Scientist: The target is a DUF4783 domain-containing protein from Cytophagales: MKKMIAPLYTFILTIIMVTAYPAIAQNKIIDEIIPIFKTGSSKDLVKYFNTTVELNMNGLQGDFSKNQAEVVVRDFFKKNPPTDFQIVHQGESGSNIKYYIAYYVSNEHNFRVLIKTKGPKDKPIIYGLEFKKD

The starting binder is a nanobody: QVQLVESGGGLVRPGGSLRLSCAASGSSSNFFLMGWYRQAPGKQRELVARITYNGSTKYADSVKGRFTISRDNAKNAVYLQMNSLKPEDTAVYYCNADAVGHFFIEYWGQGTQVTVSS

Co-folded model of the target and the binder:
């Protein structure tokens, strides 16, 4: 007589934990903007500018059209070529309004940078930019 | 109206230690950056150490390994632990704090004297 013992099925439910990376790592402005500042490309940066941008480029302050802002930033990058750029802080001041604080390293001077953005994360718009000598 | 008030300066022998403190009064502003600068007689003011709201630090090369910056975000306070002090550390030490308004808003303390001498 053959005794048949039914095998005990142990169902191990493998829970795949989808770990969400920090929102900072997935922020398009950080991933796309950091290389632009590291290369000093005003032509690439202007693609993120609002129609009017508030600038304060080491004391040169005003409201500029997108195209005028590109010229001002181009002259700044020419005078102060970047060797490094690092985001060190970010904050929010309302729905879809974010600001970023960075250090911009140049051969002769270092600058603190304030980048003010609006709009959704996949289409950020720079509406304010300040460079202040350290 | 924000004011930064330093304390903890004084006279100490070479190899000694001091702890500087700075607290902000008059506002509940969040300071994204706080730090310490120093100025010796006849020299330009220079960065000693700074710390972001999230705890990222930067030190001048001349103080790395000897000085430690820290902050208490609840008190809007920043501290500088100064160990293995040298005569070249003699200076007025200034507290600095930055906030974000329309643009950067920068605050300075009045300074505290640190003297390292035999």
């Amino acid at each position: 007589m053959k005794k048949m013992i039914a095998p005990l099925y142990t169902f191990i439910l493998t829970i795949i934990m989808v770990t969400a990376y920090p929102a900072i790592a997935q922020n398009k402005i950080i991933d796309e903007i950091i290389p632009i500042f590291k290369t000093g490309s005003s032509k690439d940066l202007v693609k993120y500018f609002n129609t009017t941008v508030e600038l304060n480029m080491n004391g040169l302050q005003g409201d500029f059209s997108k195209n005028q802002a590109e010229v001002v930033v181009r002259d700044f990058f020419k005078k102060n070529p970047p060797t490094d750029f690092q985001i060190v802080h970010q904050g929010e001041s309302g729905s879809n309004i974010k600001y970023y604080i960075a250090y911009y390293v140049s051969n002769e001077h270092n600058f603190r940078v304030l980048i003010k953005t609006k709009g959704p994360k996949d289409k950020p718009i720079i509406y304010g930019l300040e460079f202040k000598k350290d | 109206q924000v004011q930064l008030v330093e304390s903890g300066g004084g006279l100490v022998r070479p190899g000694g230690s001091l702890r500087l403190s700075c607290a902000a009064s008059g506002s509940s502003s969040n300071f994204f950056l706080m730090g310490w600068y120093r100025q010796a007689p006849g020299k330009q003011r220079e960065l000693v150490a700074r710390i972001t709201y999230n705890g990222s630090t930067k030190y001048a090369d001349s103080v790395k390994g000897r000085f430690t910056i820290s902050r208490d975000n609840a008190k809007n306070a920043v501290y500088l632990q100064m160990n293995s002090l040298k005569p070249e550390d003699t200076a007025v030490y200034y507290c600095n704090a930055d906030a974000v308004g329309h643009f950067f808003i920068e605050y300075w303390g009045q300074g505290t004297q640190v003297t390292v001498s035999s």

Where do they meet?

Colleague: Mostly on the target's strands. The nanobody's CDR1 and CDR2 loops lie near target His89, while CDR3 reaches across target Arg112, Leu114 and Glu130. Numbering is sequential along each chain, not an antibody scheme. All structures and binding effects here are computed, not measured.

Scientist: Binder Phe104 rests against target Ile101, Arg112, Val113, Leu114, Glu130 and Lys132, with a backbone hydrogen bond to Glu130. Does Phe104→Gly do anything to binding at all?

Colleague: Yes, it is predicted to weaken it greatly. No reliable pose emerges. Glycine probably leaves empty the space that the ring fills, and may loosen the loop too.

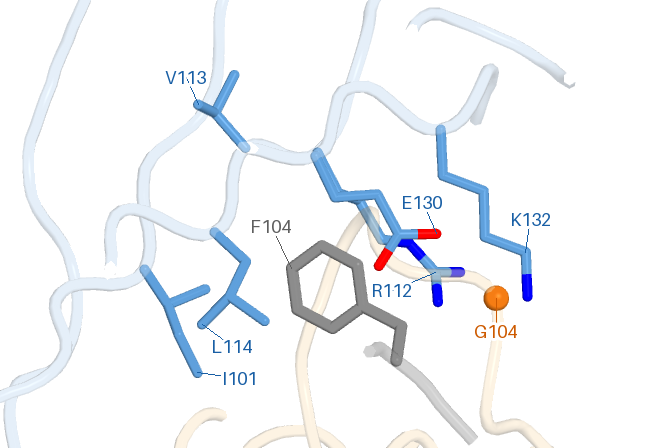
Phe104→Gly overlaid on the earlier pose, with the old side chain gray, the new residue orange and target residues, including Ile101 and Leu114, blue. Here and below, any dashes link polar atoms that lie close in one sampled model; only those that persist from model to model count as bonds in the text.

Scientist: Binder Asn96 only grazes target Arg112. Does the Asn96→Trp variant bind more tightly than the best design so far?

Colleague: No, predicted binding is essentially unchanged. Tryptophan does lie against Arg112, but that contact apparently adds little, so Asn96 stays.

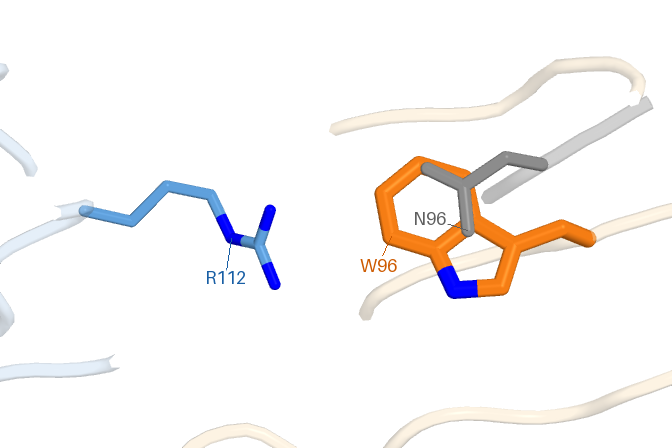
Asn96→Trp beside target Arg112.

Scientist: Return to binder Phe104, seated among target Ile101, Leu114 and their neighbors. Predict the consequence of Phe104→Trp.

Colleague: Probably no change in engagement. Tryptophan keeps the backbone bond and most of the packing, though not that against target Glu130. Binder Asn54 gains a hydrogen bond to target His89, while binder His102 loses one to target Glu54. Another largely nonpolar aromatic seems an acceptable substitute, but Phe104 stays.

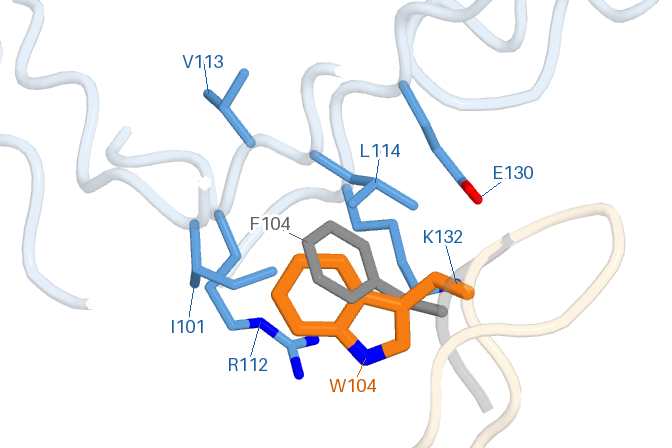
Phe104→Trp among target Ile101, Arg112, Leu114 and Glu130.

Scientist: At that same spot, can you tell me whether Phe104→Tyr improves or worsens binding?

Colleague: It worsens predicted binding sharply, leaving no dependable pose. Since tryptophan fits, size alone is an unlikely cause. The hydroxyl may be forced somewhere it must shed water without finding a partner.

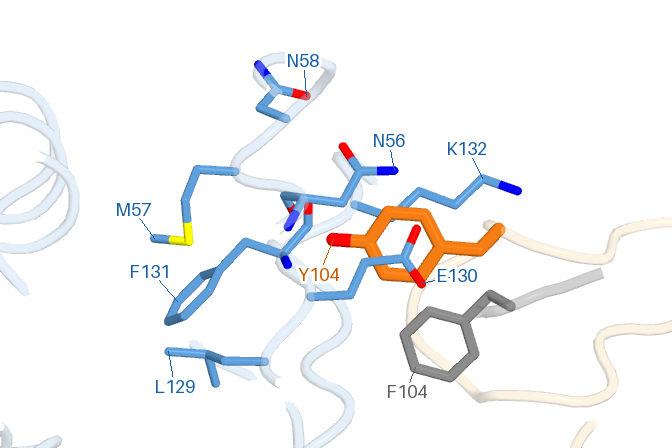
Phe104→Tyr overlaid on the earlier pose, near target Asn56, Leu129 and Glu130.

Scientist: Binder Asn96 skims target Arg112, and binder Phe103 lies against target Glu54, Leu55, Asn56, Gln61 and Glu130. True or false: Asn96→Leu with Phe103→Tyr binds less tightly than the best design so far.

Colleague: True, it is predicted to bind far less tightly, and its placement is uncertain. Position 96 tolerates tryptophan, so I suspect the new hydroxyl at 103, but this round cannot separate the mutations.

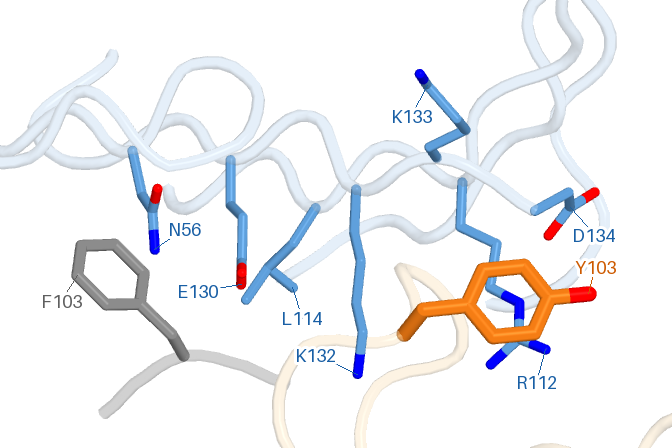
Phe103→Tyr overlaid on the earlier pose, near target Asn56, Leu114 and Glu130.

Scientist: Binder His102 hydrogen-bonds to target Glu54 and has a backbone bond to target Lys116. Does His102→Arg affect binding at all?

Colleague: Yes, it strengthens predicted binding. Arginine keeps the backbone bond, lies along target Glu54, and forms salt bridges with it and target Asp63. Binder Gly101 also gains a backbone bond to target Lys116, and binder Arg50 settles against target Arg112. A long, positive side chain probably suits this acidic pair better than a shorter, mostly neutral histidine. Arg102 is carried forward.

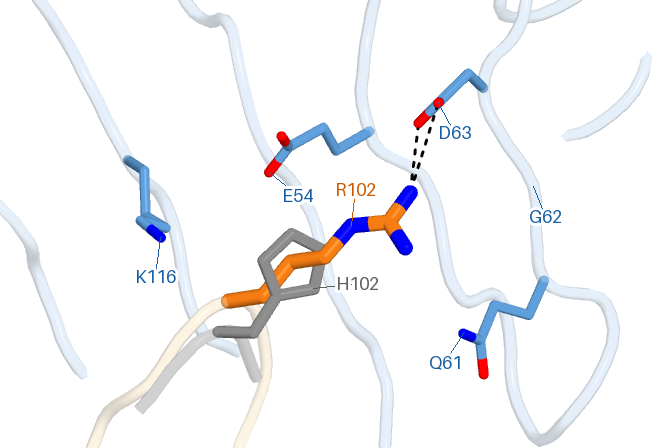
His102→Arg with target Glu54, Asp63 and Lys116.

Scientist: In CDR2, the binder's own Asn54 brushes target His89, and its Ser56 has no lasting contact. Does a variant with Asn54→Glu and Ser56→Ile bind more tightly than the best design so far?

Colleague: Yes, it is expected to. Binder Glu54 presses against target His89 and hydrogen-bonds to it, while binder Ile56 meets target Val88. An acceptor beside histidine and a hydrocarbon beside valine are both plausible gains, though neither can be credited alone. Both are kept.

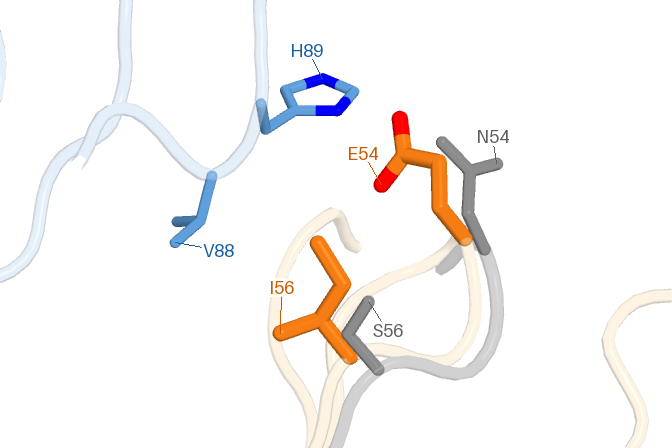
Asn54→Glu and Ser56→Ile beside target Val88 and His89.

Scientist: Binder Arg102 now bridges target Glu54 and Asp63. Predict the consequence of Arg102→Gly for target engagement.

Colleague: Probably much weaker engagement. Its backbone bond to target Lys116 survives, but the salt bridges and packing vanish, as does binder Gly101's bond to Lys116. A second consecutive glycine may also make the loop too flexible.

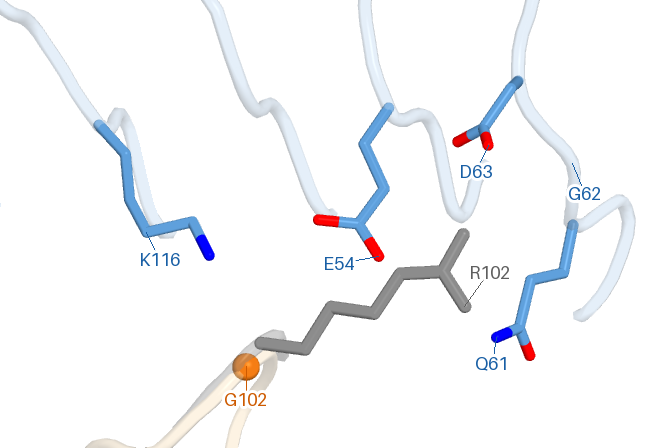
Arg102→Gly with target Glu54, Asp63 and Lys116.

Scientist: With Arg102 again facing that acidic pair, does Arg102→Asp improve or worsen binding?

Colleague: It worsens it in the prediction. Aspartate retains only the backbone bond to target Lys116, and its charge presumably suits those acids poorly. The loss is smaller than with glycine, so charge is probably not everything: having a side chain may help preserve the loop's shape.

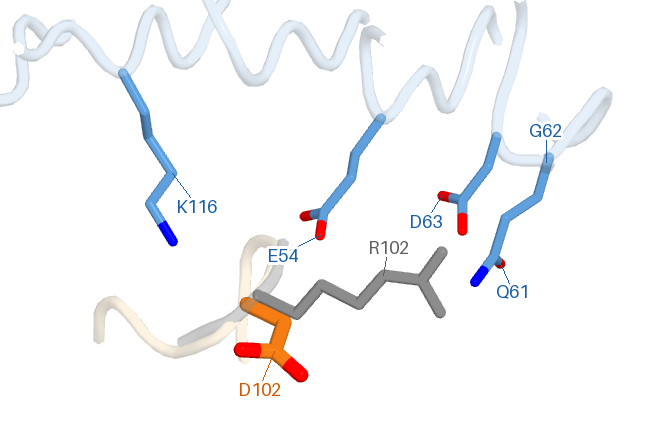
Arg102→Asp near target Glu54, Asp63 and Lys116.

Scientist: Binder Asp98 forms a salt bridge with target Arg112. True or false: the Asp98→Val variant binds less tightly than the best design so far.

Colleague: False; computed binding is roughly equal. Valine hardly reaches Arg112. Binder Phe32 takes up contact with that arginine as binder Leu33 and Arg50 stop packing against it. Binder Tyr53 meets target His89, and binder Thr52 leaves target Val88. The bridge may be worth little, or these adjustments may offset its loss. Asp98 stays.

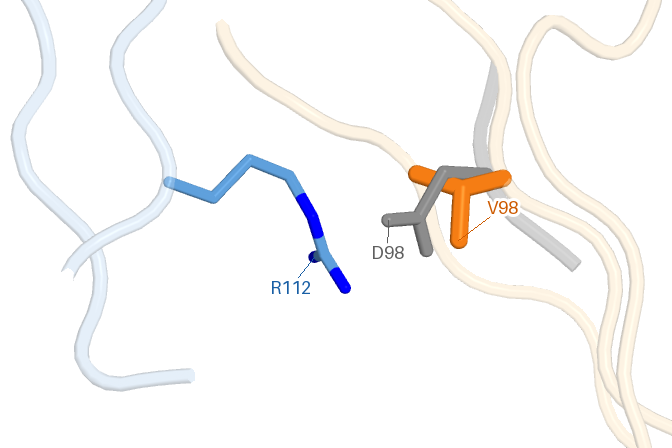
Asp98→Val beside target Arg112.

Scientist: Asp98→Asn puts a neutral residue of similar shape at that salt bridge. Does it do anything to binding?

Colleague: Not really, it's predicted to be neutral. Asparagine only grazes target Arg112. Binder Phe32 and Tyr53 gain the same contacts as in the previous round, Leu33 and Arg50 lose the same packing, and Arg50 also leaves target Tyr103. Both replacements suggest the charge is dispensable, perhaps because pairing it barely repays the cost of removing its water. Neither is adopted.

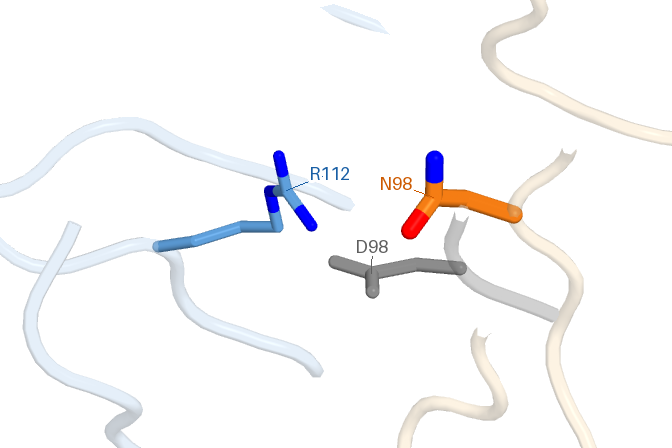
Asp98→Asn beside target Arg112.

Scientist: Back to binder Arg102, paired with target Glu54 and Asp63. Does the Arg102→Lys variant bind more tightly?

Colleague: No, modelled binding is essentially unchanged. Lysine loses the salt bridge to target Glu54 but still lies along it, keeping the Asp63 bridge and the Lys116 backbone bond. Reach and positive charge seem sufficient. Arg102 remains.

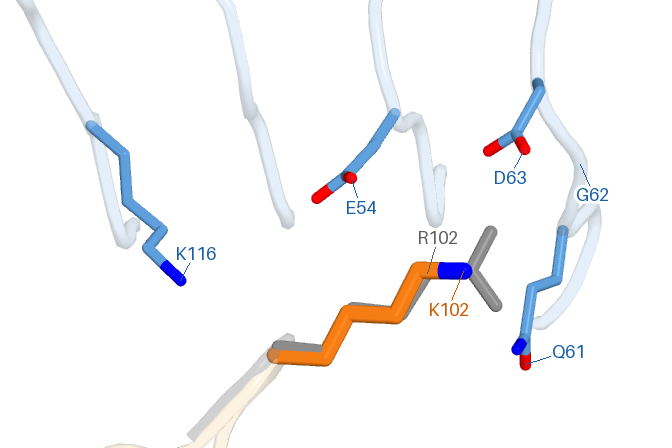
Arg102→Lys with target Glu54, Asp63 and Lys116.

Scientist: Binder Phe103 covers target Glu54, Leu55, Asn56, Gln61 and Glu130. What do you predict for Phe103→Asn?

Colleague: Probably far weaker engagement. Asparagine makes only glancing contact with target Glu54, Gln61, Leu114, Lys116 and Glu130, and binder Gly101 loses its backbone bond to Lys116. Even polar residues offer carbon surfaces to a ring, and a small amide probably cannot cover them.

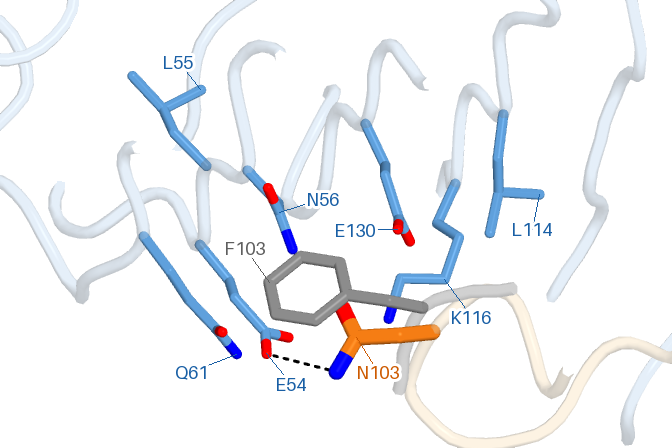
Phe103→Asn among target Glu54, Leu55, Asn56, Gln61 and Glu130.

Scientist: Binder Phe104 touches target Ile101 and Leu114, but also the charged Arg112, Glu130 and Lys132. Can you tell me whether Phe104→Arg improves or worsens binding?

Colleague: It is predicted to worsen it greatly. The backbone bond to Glu130 persists, but the ring's packing is gone and the new charge sits near target Arg112 and Lys132. Binder Tyr53 gains contact with target His89, while binder Leu33, Lys58 and Glu106 lose packing against target Arg112, Tyr103 and Lys132, respectively. Repulsion probably compounds the loss of nonpolar contact.

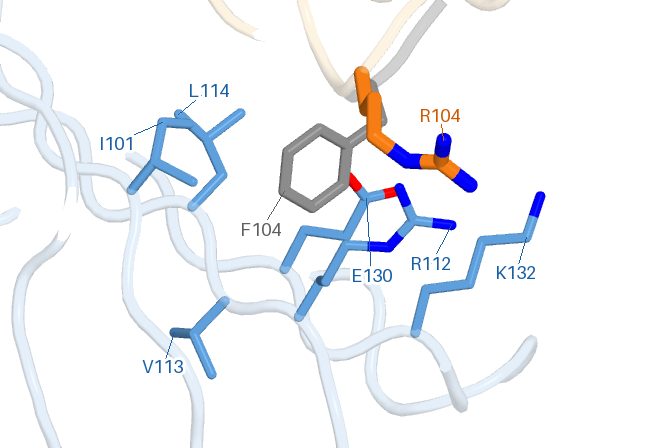
Phe104→Arg among target Arg112, Leu114, Glu130 and Lys132.

Scientist: Binder Phe103 covers the patch around target Leu55, and binder Glu106 forms salt bridges with target Arg112 and Lys132. True or false: Phe103→Pro with Glu106→Gly binds less tightly than the best design so far.

Colleague: True, predicted binding is much weaker, with no trustworthy pose. The ring and the acid disappear together, and proline may distort the loop, so the share due to each mutation is unknown.

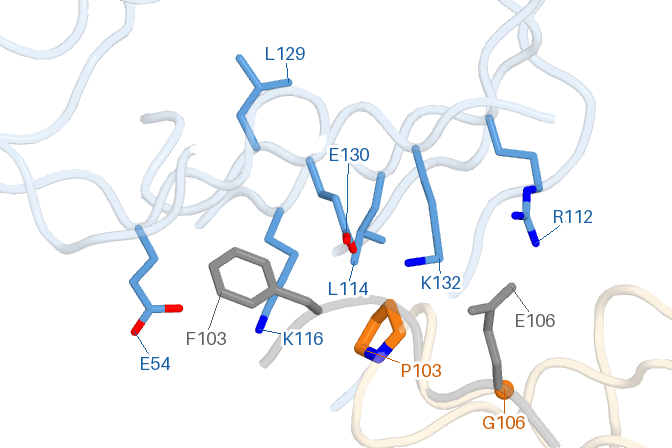
Phe103→Pro and Glu106→Gly overlaid on the earlier pose, near target Glu54, Arg112 and Lys132.

Scientist: Binder Arg50 touches target Tyr103 and forms a salt bridge with target Asp134, but also lies against the like-charged target Arg112. Does Arg50→Phe do anything to binding?

Colleague: Yes, it weakens predicted binding. The pose shifts and the ring meets target Phe11. Binder Thr52 and Ile56 both leave target Val88, and binder Phe32 replaces Leu33 against target Arg112. Arg50 may help position the binder, which would outweigh any repulsion, and it stays.

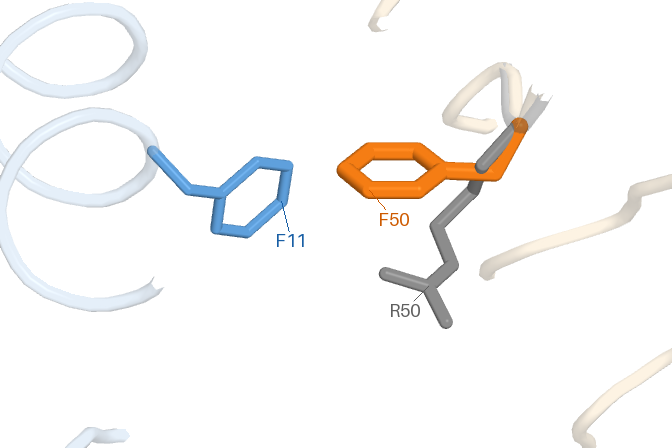
Arg50→Phe near target Phe11, with the earlier binder overlaid on the new pose.

Scientist: In CDR1, binder Phe32 rests on target His89 and Ile101. Does the Phe32→Ala variant bind more tightly than the best design so far?

Colleague: Yes, it is predicted to bind far more tightly, and the mutation is kept. Alanine touches only His89, and binder Leu33 and Arg50 stop packing against target Arg112. These contacts don't explain the gain. Possibly the bulky ring hinders the seating of its neighbors.

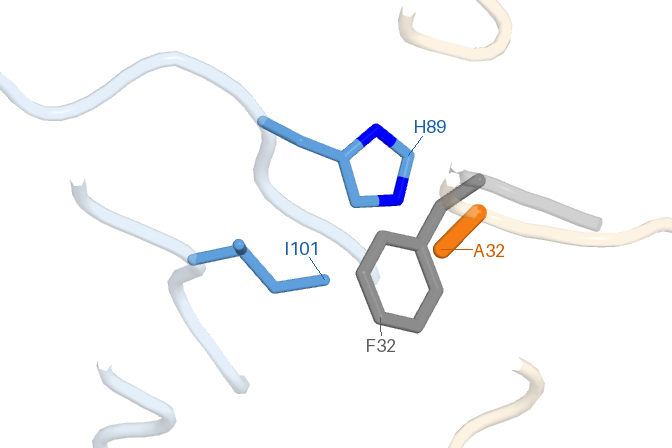
Phe32→Ala beside target His89 and Ile101.

Scientist: Which design comes out best overall?

Colleague: The one carrying Phe32→Ala, Asn54→Glu, Ser56→Ile and His102→Arg. Its interface is modelled with confidence, and it is predicted to bind far better than the starting nanobody.

Its sequence is: QVQLVESGGGLVRPGGSLRLSCAASGSSSNFALMGWYRQAPGKQRELVARITYEGITKYADSVKGRFTISRDNAKNAVYLQMNSLKPEDTAVYYCNADAVGRFFIEYWGQGTQVTVSS

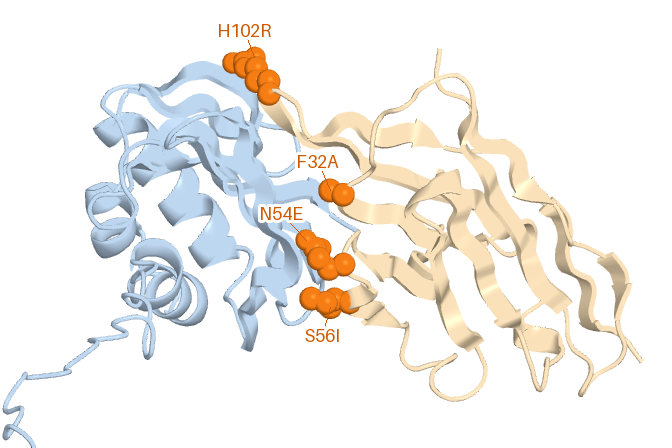
The whole final complex, with the target pale blue, the binder pale orange and side chains that differ from the start as orange spheres.

Scientist: So what does this target want from a binder?

Colleague: The predictions favor an interface carried by CDR3 positions 102 to 104. Binder position 104 prefers phenylalanine or tryptophan against target Ile101, Leu114 and their neighbors. Position 103 does best with phenylalanine across the target's Glu54 to Asn56 stretch, and position 102 with arginine or lysine facing target Glu54 and Asp63.

Around that core, they favor a small alanine at binder position 32, arginine at 50 beside target Asp134, and the combination of glutamate at 54 and isoleucine at 56 against target His89 and Val88. Binder positions 96 and 98 look more forgiving, and the value of binder Glu106 is not isolated.

They argue against glycine, tyrosine or arginine at 104, a small polar residue at 103, glycine or an acid at 102, and phenylalanine at 50. Tyrosine and proline at 103 are suspect too, though each appears only alongside another mutation.